# Mutations in a minibinder against an aspartate kinase

The target is aspartate kinase from Oscillospiraceae, possibly a single domain of the enzyme.

Target sequence: MIKTITDIEFFPEVAIVTLNNIPNTPSSIANILSVIAENGISIDMISQTEPYKDKINLSFTLSQDDLSEVIGLTGKFKSLAPSIKADINGNNTKILLSGDGMRSESGVAAELFSLFAKENIRVKLITTAETEISCLIDIKDVEAAKKILL

Starting binder sequence: MSIDYEEFKKNFEYYKKSFEEAIEKGKISDETVEVFEYAMNDVTLTKDAKIFLLYYLLEKVLQ

Computed backbone of the complex, before any changes:
Amino acid sequence: MIKTITDIEFFPEVAIVTLNNIPNTPSSIANILSVIAENGISIDMISQTEPYKDKINLSFTLSQDDLSEVIGLTGKFKSLAPSIKADINGNNTKILLSGDGMRSESGVAAELFSLFAKENIRVKLITTAETEISCLIDIKDVEAAKKILL
Amino acid sequence: MSIDYEEFKKNFEYYKKSFEEAIEKGKISDETVEVFEYAMNDVTLTKDAKIFLLYYLLEKVLQ
């Protein structure tokens, strides 16, 4: 299963920002993303929760070097929706796993998470595509992750 | 020298007070002071977010 992965890359110093209690409207996400883009901040992984009680949560990742700019935006997020609460943590590493074989192989994500579970590695965010899996983990777990993946 | 994050987190109020004292002594740039005060007074941020952001600012000052 892991052998269908042909490339593994580690990107250190990643921050995750989670905006909670966003009103469940299409304009809410669009306005938030527009504020980020207008300020020249490059975001990478993006994830949205399914609506619950007419609220959604949005998580996105960025280079830790850009946190000073994000701190300046929290007031603009609050102006868009007073209910928004922002959580921020850093010292994460993104692991990008890729391989064309993943297109035709089921269970790659399941095997990956089984290996992480053996080492008690918590994944903070995951995104997947046809031939890629991206995982965000705490820096403290990077050496353990390398041992099981490299 | 880098500060261990778990030690920092356990002693957040001490480090916050130390940073405030450094501001009073003029040892922190105006830009960093603005970010610090904005972050610490922002009701939008969780407590955990404020803890990490102070850690981040302290690491920048100490490098």
């Amino acid at each position: 299963m892991i052998k269908t992965i042909t490339d593994i890359e580690f990107f250190p110093e990643v921050a995750i920002v989670t905006l909670n209690n966003i009103p469940n409207t299409p304009s809410s996400i669009a306005n938030i993303l527009s504020v980020i883009a207008e300020n020249g901040i490059s975001i990478d992984m993006i994830s949205q929760t399914e609506p619950y009680k007419d609220k959604i949560n949005l998580s996105f990742t960025l280079s830790q070097d850009d946190l000073s700019e994000v701190i300046g935006l929290t007031g603009k997020f609050k102006s868009l929706a007073p209910s928004i609460k922002a959580d921020i943590n850093g010292n994460n590493t993104k692991i990008l796993l890729s391989g064309d074989g993943m297109r035709s192989e089921s269970g790659v994500a399941a095997e990956l998470f089984s290996l992480f579970a053996k080492e008690n590695i918590r994944v903070k965010l995951i995104t997947t595509a046809e031939t890629e899996i991206s995982c965000l983990i705490d820096i403290k777990d990077v050496e353990a992750a390398k041992k099981i993946l490299l | 020298m880098s500060i261990d994050y778990e030690e920092f987190k356990k002693n957040f109020e001490y480090y916050k007070k130390s940073f405030e004292e450094a501001i009073e002594k003029g040892k922190i740039s105006d830009e960093t002071v603005e970010v610090f005060e904005y972050a610490m007074n922002d009701v939008t941020l969780t407590k955990d977010a404020k803890i990490f952001l102070l850690y981040y600012l302290l690491e920048k000052v100490l490098q």

All structures and effects described here are computed predictions, and none has been measured in a laboratory.

Trial 1. Mutating the binder from V to I at position 35 and A to Y at position 39 is predicted to be neutral relative to the starting design, which serves as the first reference. Both positions lie in binder helix 2. V35 rests against target I71, whereas I35 makes no lasting contact; meanwhile Y39 packs against I71, which A39 only grazes. One hydrophobic contact may simply replace another. Neither mutation is kept.

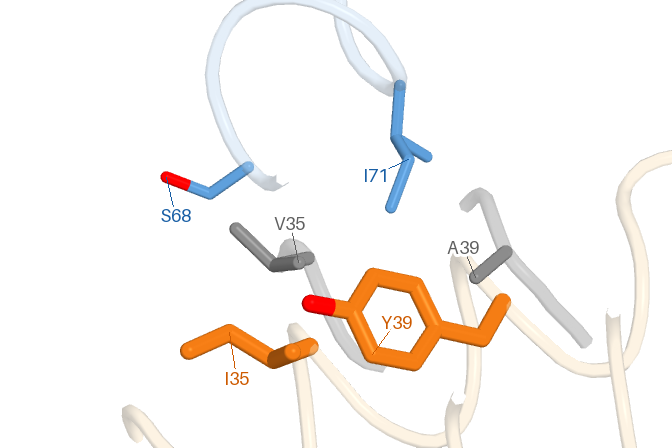
V35I and A39Y near target S68 and I71, with old side chains in gray, new ones in orange and target residues in blue. Each close-up shows one of several predicted models, with close polar atoms joined by dashes; only those that persist from model to model count as bonds in the text.

Trial 2. D to E at position 42, in the binder loop between helices 2 and 3, is predicted to be harmless. D42 hydrogen-bonds to target T74, while the longer E42 only brushes T74, G75 and K78. New packing of binder V43 on target K78 and binder L45 on target I88 may offset the lost bond. The reference retains D42.

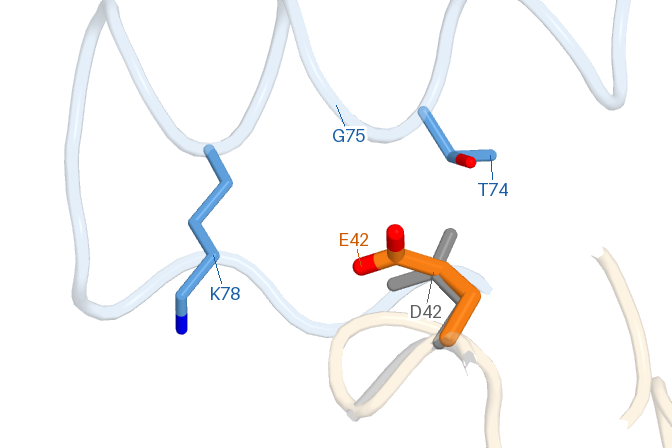
D42E with target T74, G75 and K78.

Trial 3. D to E at position 42 together with V to L at position 43 is predicted to be strongly deleterious, and no reliable complex emerges. Since E42 alone is tolerated, the cause is probably L43 or the pairing. Binder V43 hydrogen-bonds through its backbone to target K85, and replacing a β-branched residue could disturb the loop shape that presents this bond. Both mutations are discarded.

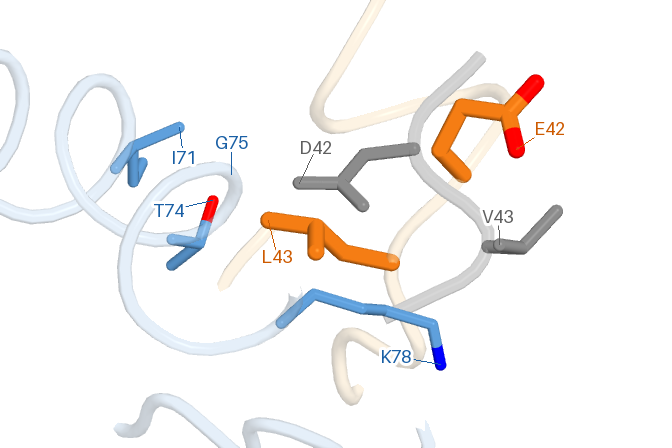
D42E and V43L near target I71, T74, G75 and K78.

Trial 4. With Y to R at position 38 and A to F at position 39, the binder comes out far behind in the prediction. In the reference, Y38 of helix 2 lies against target I71 and G72 and hydrogen-bonds to the backbone of G75, while A39 sits at the edge of I71. The variant's placement is too uncertain to show what either new side chain does, and it is dropped.

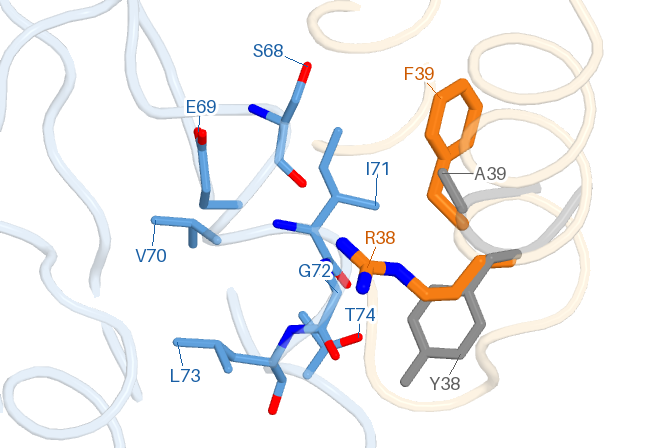
Y38R and A39F, overlaid on the reference pose, beside target S68 through T74.

Trial 5. D to N at position 48, early in binder helix 3, is predicted to be beneficial. D48 makes only glancing contact with target D87 and I88, whereas N48 hydrogen-bonds to D87 and to the backbone of I88. The likely explanation is that an amide removes repulsion between neighboring carboxylates and supplies a hydrogen-bond donor of nearly the same size. Farther along the helix, binder F52 gains packing on target N91 and binder L53 on target L67. This variant becomes the reference.

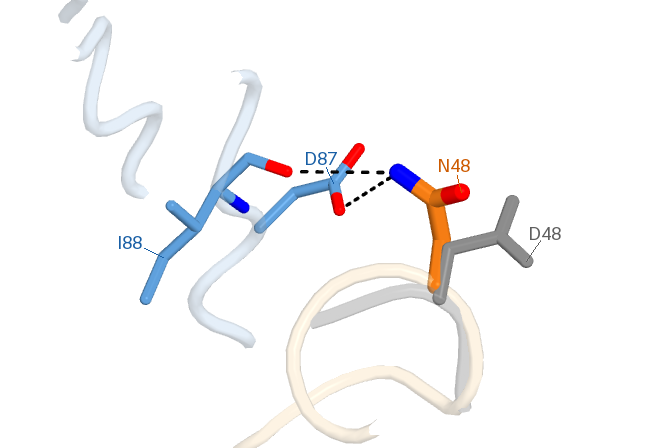
D48N with target D87 and I88.

Trial 6. Changing F to N at position 52 and Y to T at position 55 is computed to be highly unfavorable, leaving no dependable pose. In binder helix 3, F52 covers target L67, I88, G90 and N91, while Y55 is only in marginal contact with N91. Putting a small polar group on that largely nonpolar patch is the more plausible cause, although the mutations are not separated. Neither is retained.

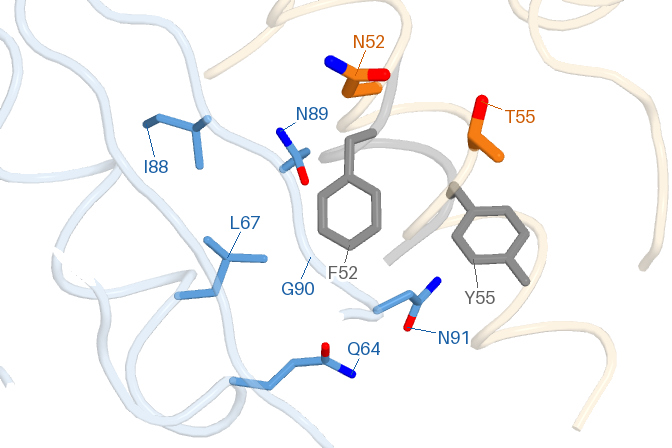
F52N and Y55T near target Q64, L67 and I88 through N91.

Trial 7. Y to F at position 38 with T to E at position 44 is predicted to be very harmful, and the binder cannot be placed with confidence. F38 lacks the hydroxyl that lets Y38 hydrogen-bond to target T74 and the G75 backbone. Binder T44 nestles against target T74, I84 and K85 and pairs its backbone with A86, a setting that may suit a long, charged side chain poorly. Either change could be responsible, and the reference stands.

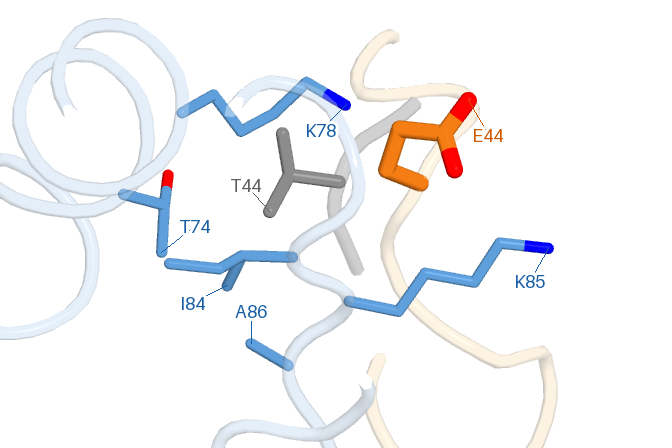
T44E with target T74, K78, I84, K85 and A86.

Trial 8. The binder carrying L to I at position 45 and A to V at position 49 is predicted to bind far more weakly, with no trustworthy pose. Loop residue L45 lightly touches target T74, A86 and I88, and A49 in helix 3 sits directly against target D87 and I88. Valine may crowd the target strand and is also a poorer helix former than alanine, though I45 could contribute. The pair is rejected.

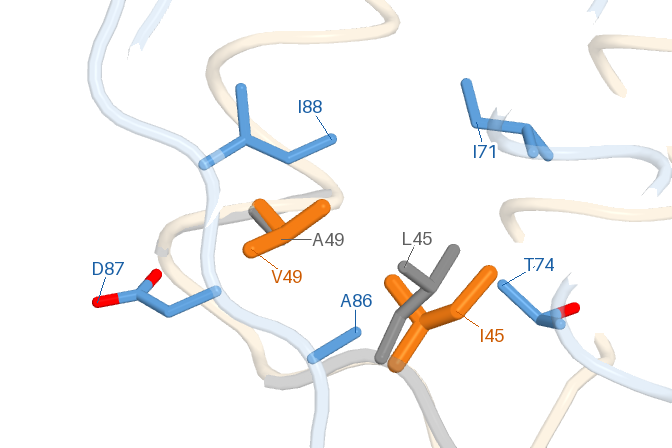
L45I and A49V, overlaid on the reference pose, near target I71, T74, A86, D87 and I88.

Trial 9. F to M at position 52 is predicted to be deleterious. M52 keeps the packing on target I88 and G90 but loses that on L67 and N91, and binder Y56 gives up its hydrogen bond to the backbone of target Q64. Hydrophobicity alone thus seems insufficient here: a broad ring appears to span the patch better than a narrow, flexible chain. F52 stays.

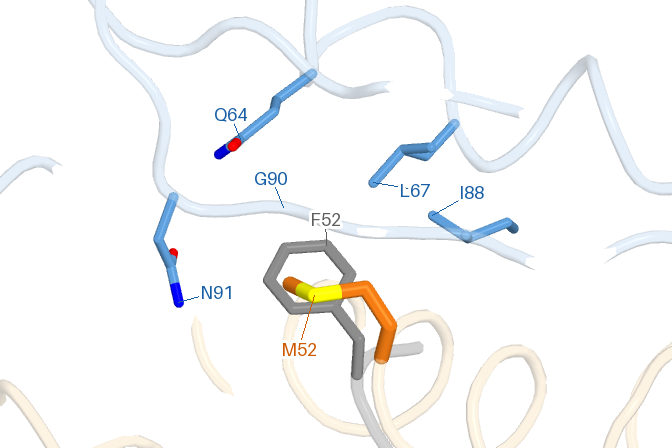
F52M with target Q64, L67, I88, G90 and N91.

Trial 10. L to T at position 45 plus Y to E at position 56 comes out well behind in the prediction, by a large margin and without a credible complex. T45 shrinks a nonpolar loop residue near target A86 and I88. E56 removes a helix 3 ring that packs on target Q64 and hydrogen-bonds to its backbone, and a carboxylate cannot donate such a bond. The two effects cannot be disentangled, and neither mutation is adopted.

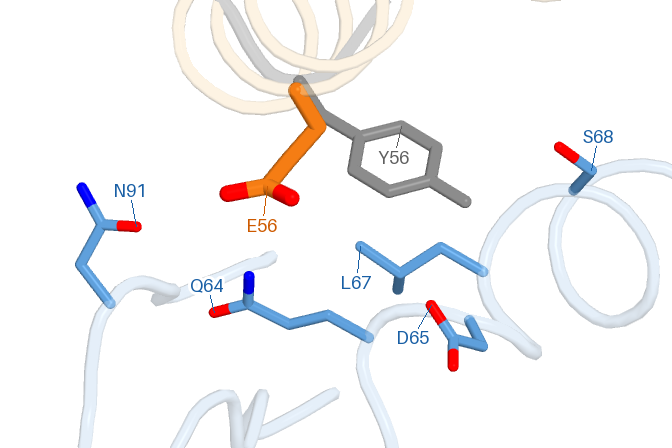
Y56E, overlaid on the reference pose, near target Q64, D65, L67, S68 and N91.

Trial 11. The combination of Y to N at position 38 and L to F at position 45 is predicted to be neutral. N38 loses the tyrosine's hydrogen bonds to target T74 and G75 and scarcely reaches I71. F45, however, packs against target I71, T74, A86 and I88, filling space between the target's helix and strand. Gain and loss may cancel, and Y38 is evidently dispensable in this context. The reference is unchanged.

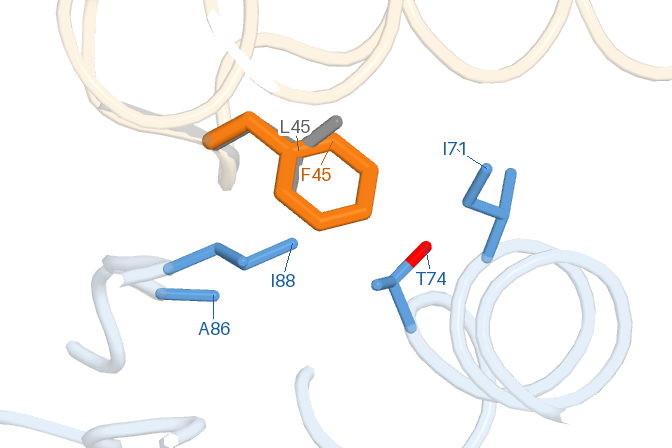
L45F with target I71, T74, A86 and I88.

Trial 12. V to S at position 33 and L to M at position 53 are together predicted to be helpful. Position 33, in helix 2, has no persistent target contact with either residue. M53, in helix 3, packs on target L67, I71 and I88 just as L53 does, and binder L45 now packs on I71 too. Flexible methionine may settle better into this hydrophobic cluster, but the contacts do not establish which mutation matters. Both enter the reference.

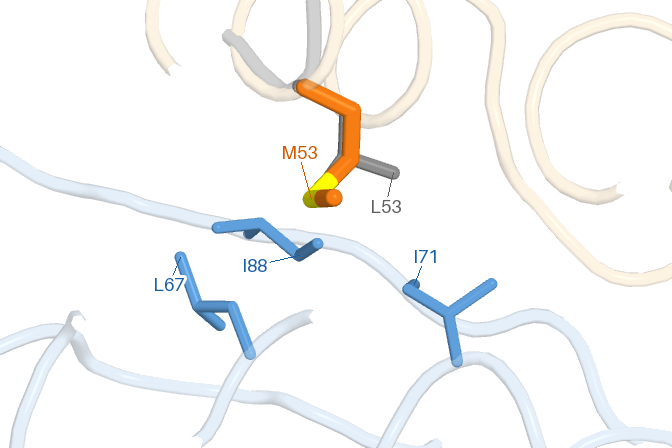
L53M with target L67, I71 and I88.

Trial 13. D to Q at position 42 is computed to be strongly unfavorable, and the model finds no convincing arrangement of the two chains. The mutation removes the loop carboxylate that hydrogen-bonds to target T74. Because the similarly sized E42 is tolerated in trial 2, albeit on an earlier reference, the loss of negative charge is a likelier cause than the extra length. Target K78 is nearby and might favor an acid. D42 is kept.

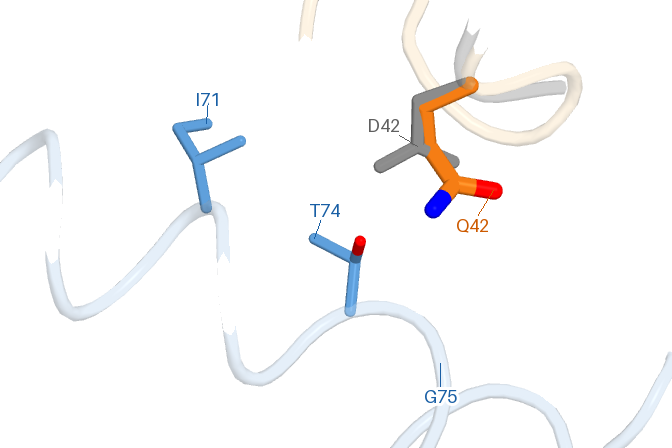
D42Q, overlaid on the reference pose, near target I71, T74 and G75.

Trial 14. With A to M at position 49 and Y to F at position 55, the binder is predicted to bind much more weakly, and its pose is unresolved. Y55 is peripheral and loses only a hydroxyl, whereas M49 adds a long side chain where alanine already meets target D87 and I88. Together with trial 8, this suggests little spare room at position 49, though neither trial isolates it. The variant is set aside.

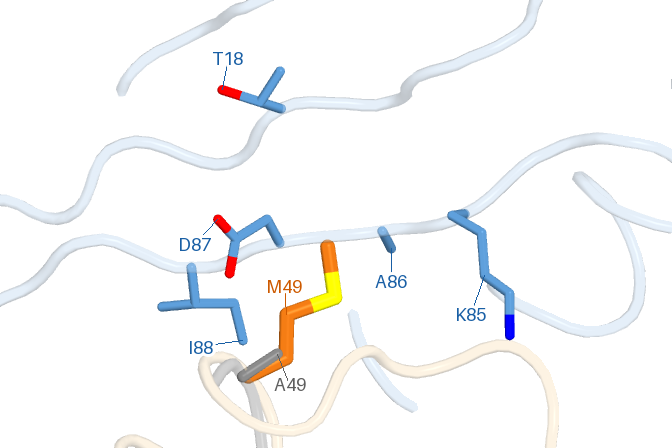
A49M, overlaid on the reference pose, near target T18 and K85 through I88.

Trial 15. Y to F at position 5, in binder helix 1, is predicted to be harmless. Y5 has no consistent contact with the target, and F5 merely skims target N91. The hydroxyl seems to matter little this far from the center of the interface, and the mutation is not carried forward.

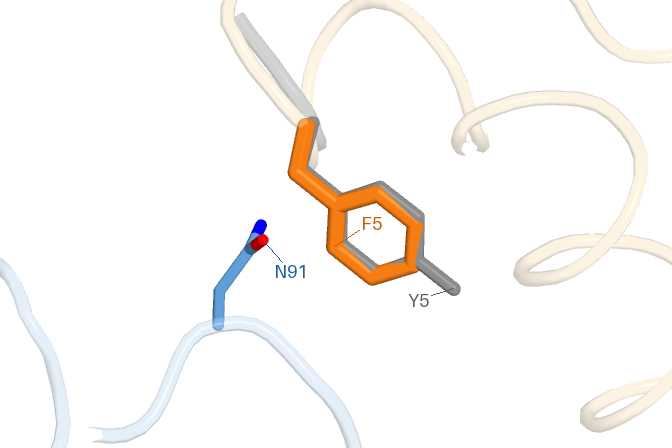
Y5F with target N91.

Trial 16. Mutating T to V at position 44 and Y to H at position 56 comes out ahead in the prediction. V44 preserves the backbone pairing with target A86 and the packing on T74, I84 and K85, and adds packing on K78 and A86. A methyl in place of a hydroxyl plausibly suits these nonpolar surfaces, including the lysines' hydrocarbon stems. H56, like Y56, packs on target Q64 and hydrogen-bonds to its backbone. The gain belongs to the pair, which joins the reference.

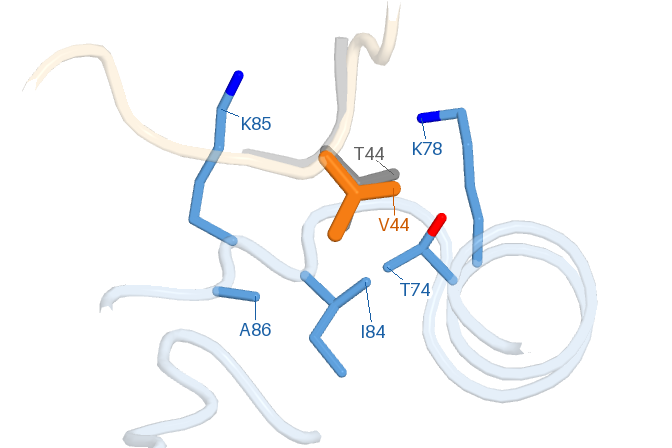
T44V with target T74, K78, I84, K85 and A86.

Trial 17. E to R at position 59, late in helix 3, is predicted to be neutral. E59 makes no sustained target contact, while R59 forms a salt bridge with target E13. An ion pair at the rim probably gains little over leaving both charges in water. The reference keeps E59.

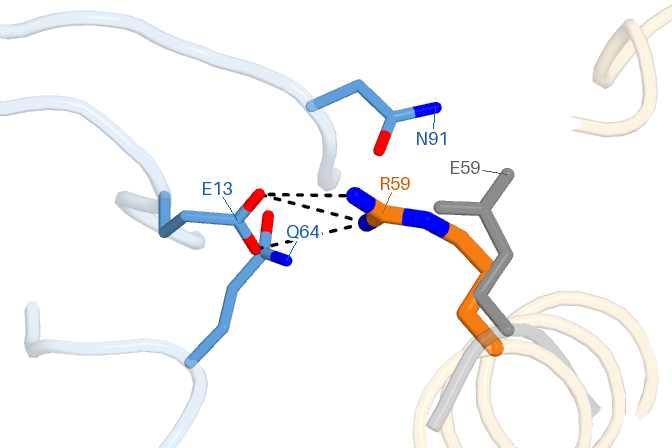
E59R with target E13, Q64 and N91.

Trial 18. A to G at position 39 with V to T at position 44 is predicted to be harmful. G39, like A39, hardly contacts target I71, but glycine may loosen helix 2. T44 retains the backbone pairing yet loses packing on target K78 and A86. Binder L45 also loses its packing on target I71, and binder M53 on target L67 and I88. The result fits a preference for V44 without proving it, and both mutations are dropped.

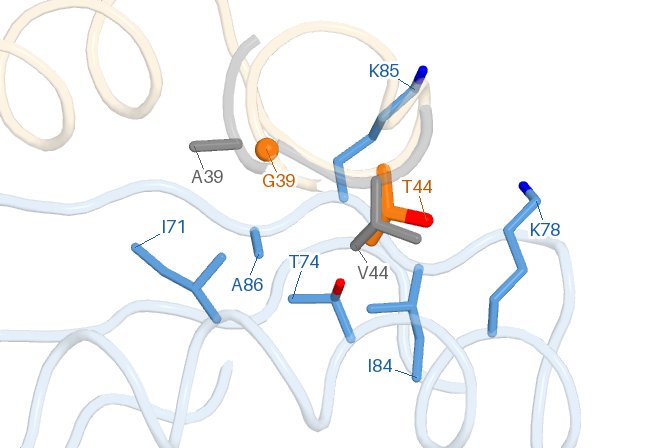
A39G and V44T near target I71, T74, K78, I84, K85 and A86.

Trial 19. Y to K at position 38 and K to E at position 47 are computed to be favorable together. K38 still packs on target I71 but gives up the tyrosine's contact with G72 and hydrogen bond to T74, while binder D42 gains packing on T74. Position 47, at the start of helix 3, stays clear of the target with either residue. Glutamate there could stabilize the helix's amino end, but the contacts do not explain the improvement. Both mutations are kept.

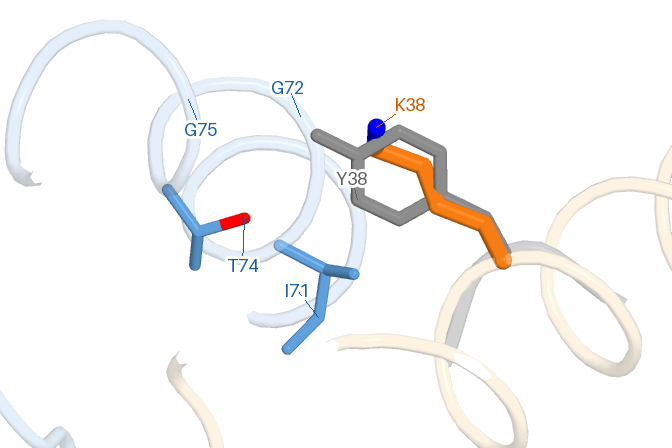
Y38K with target I71, G72, T74 and G75.

The trial 19 variant is the best design overall. It carries V33S, Y38K, T44V, K47E, D48N, L53M and Y56H, has a confidently modelled interface, and comes out far ahead of the starting design in the prediction.

Final binder sequence: MSIDYEEFKKNFEYYKKSFEEAIEKGKISDETSEVFEKAMNDVVLTENAKIFMLYHLLEKVLQ

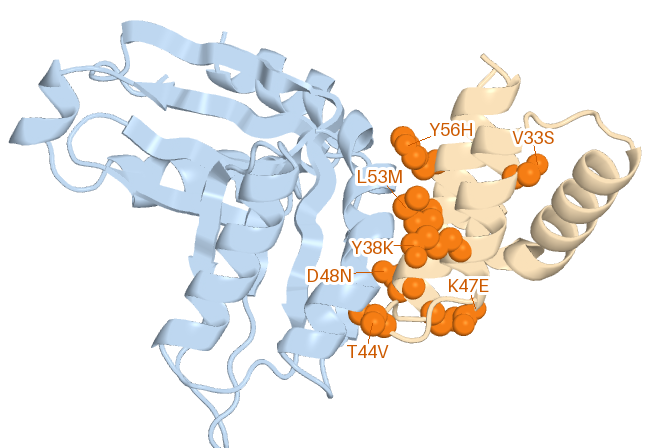
The final complex, with the target in pale blue, the binder in pale orange and side chains that differ from the start as orange spheres.

The predictions favor a binder that pairs a loop with the target's K85–I88 strand and covers the adjacent hydrophobic patch of L67, I71 and I88. In the loop, the backbones of binder residues 43, 44 and 46 hold the strand, and T46 also hydrogen-bonds to target D87. The favored side chains are an acid at 42, valine at 43 and 44, and leucine or possibly phenylalanine at 45. In helix 3, they are an amide at 48 facing target D87, a small alanine at 49, a broad aromatic at 52, methionine or leucine at 53, and a hydrogen-bond-donating ring at 56 beside target Q64. Position 38 accepts several side chains depending on context, and the mutations at peripheral positions 5 and 59 add nothing.

Single mutations argue against glutamine at 42, aspartate at 48 and methionine at 52. Less directly, paired mutations argue against leucine at 43, glutamate at 44 or 56, β-branched residues at 45, added bulk at 49 and a small polar residue at 52.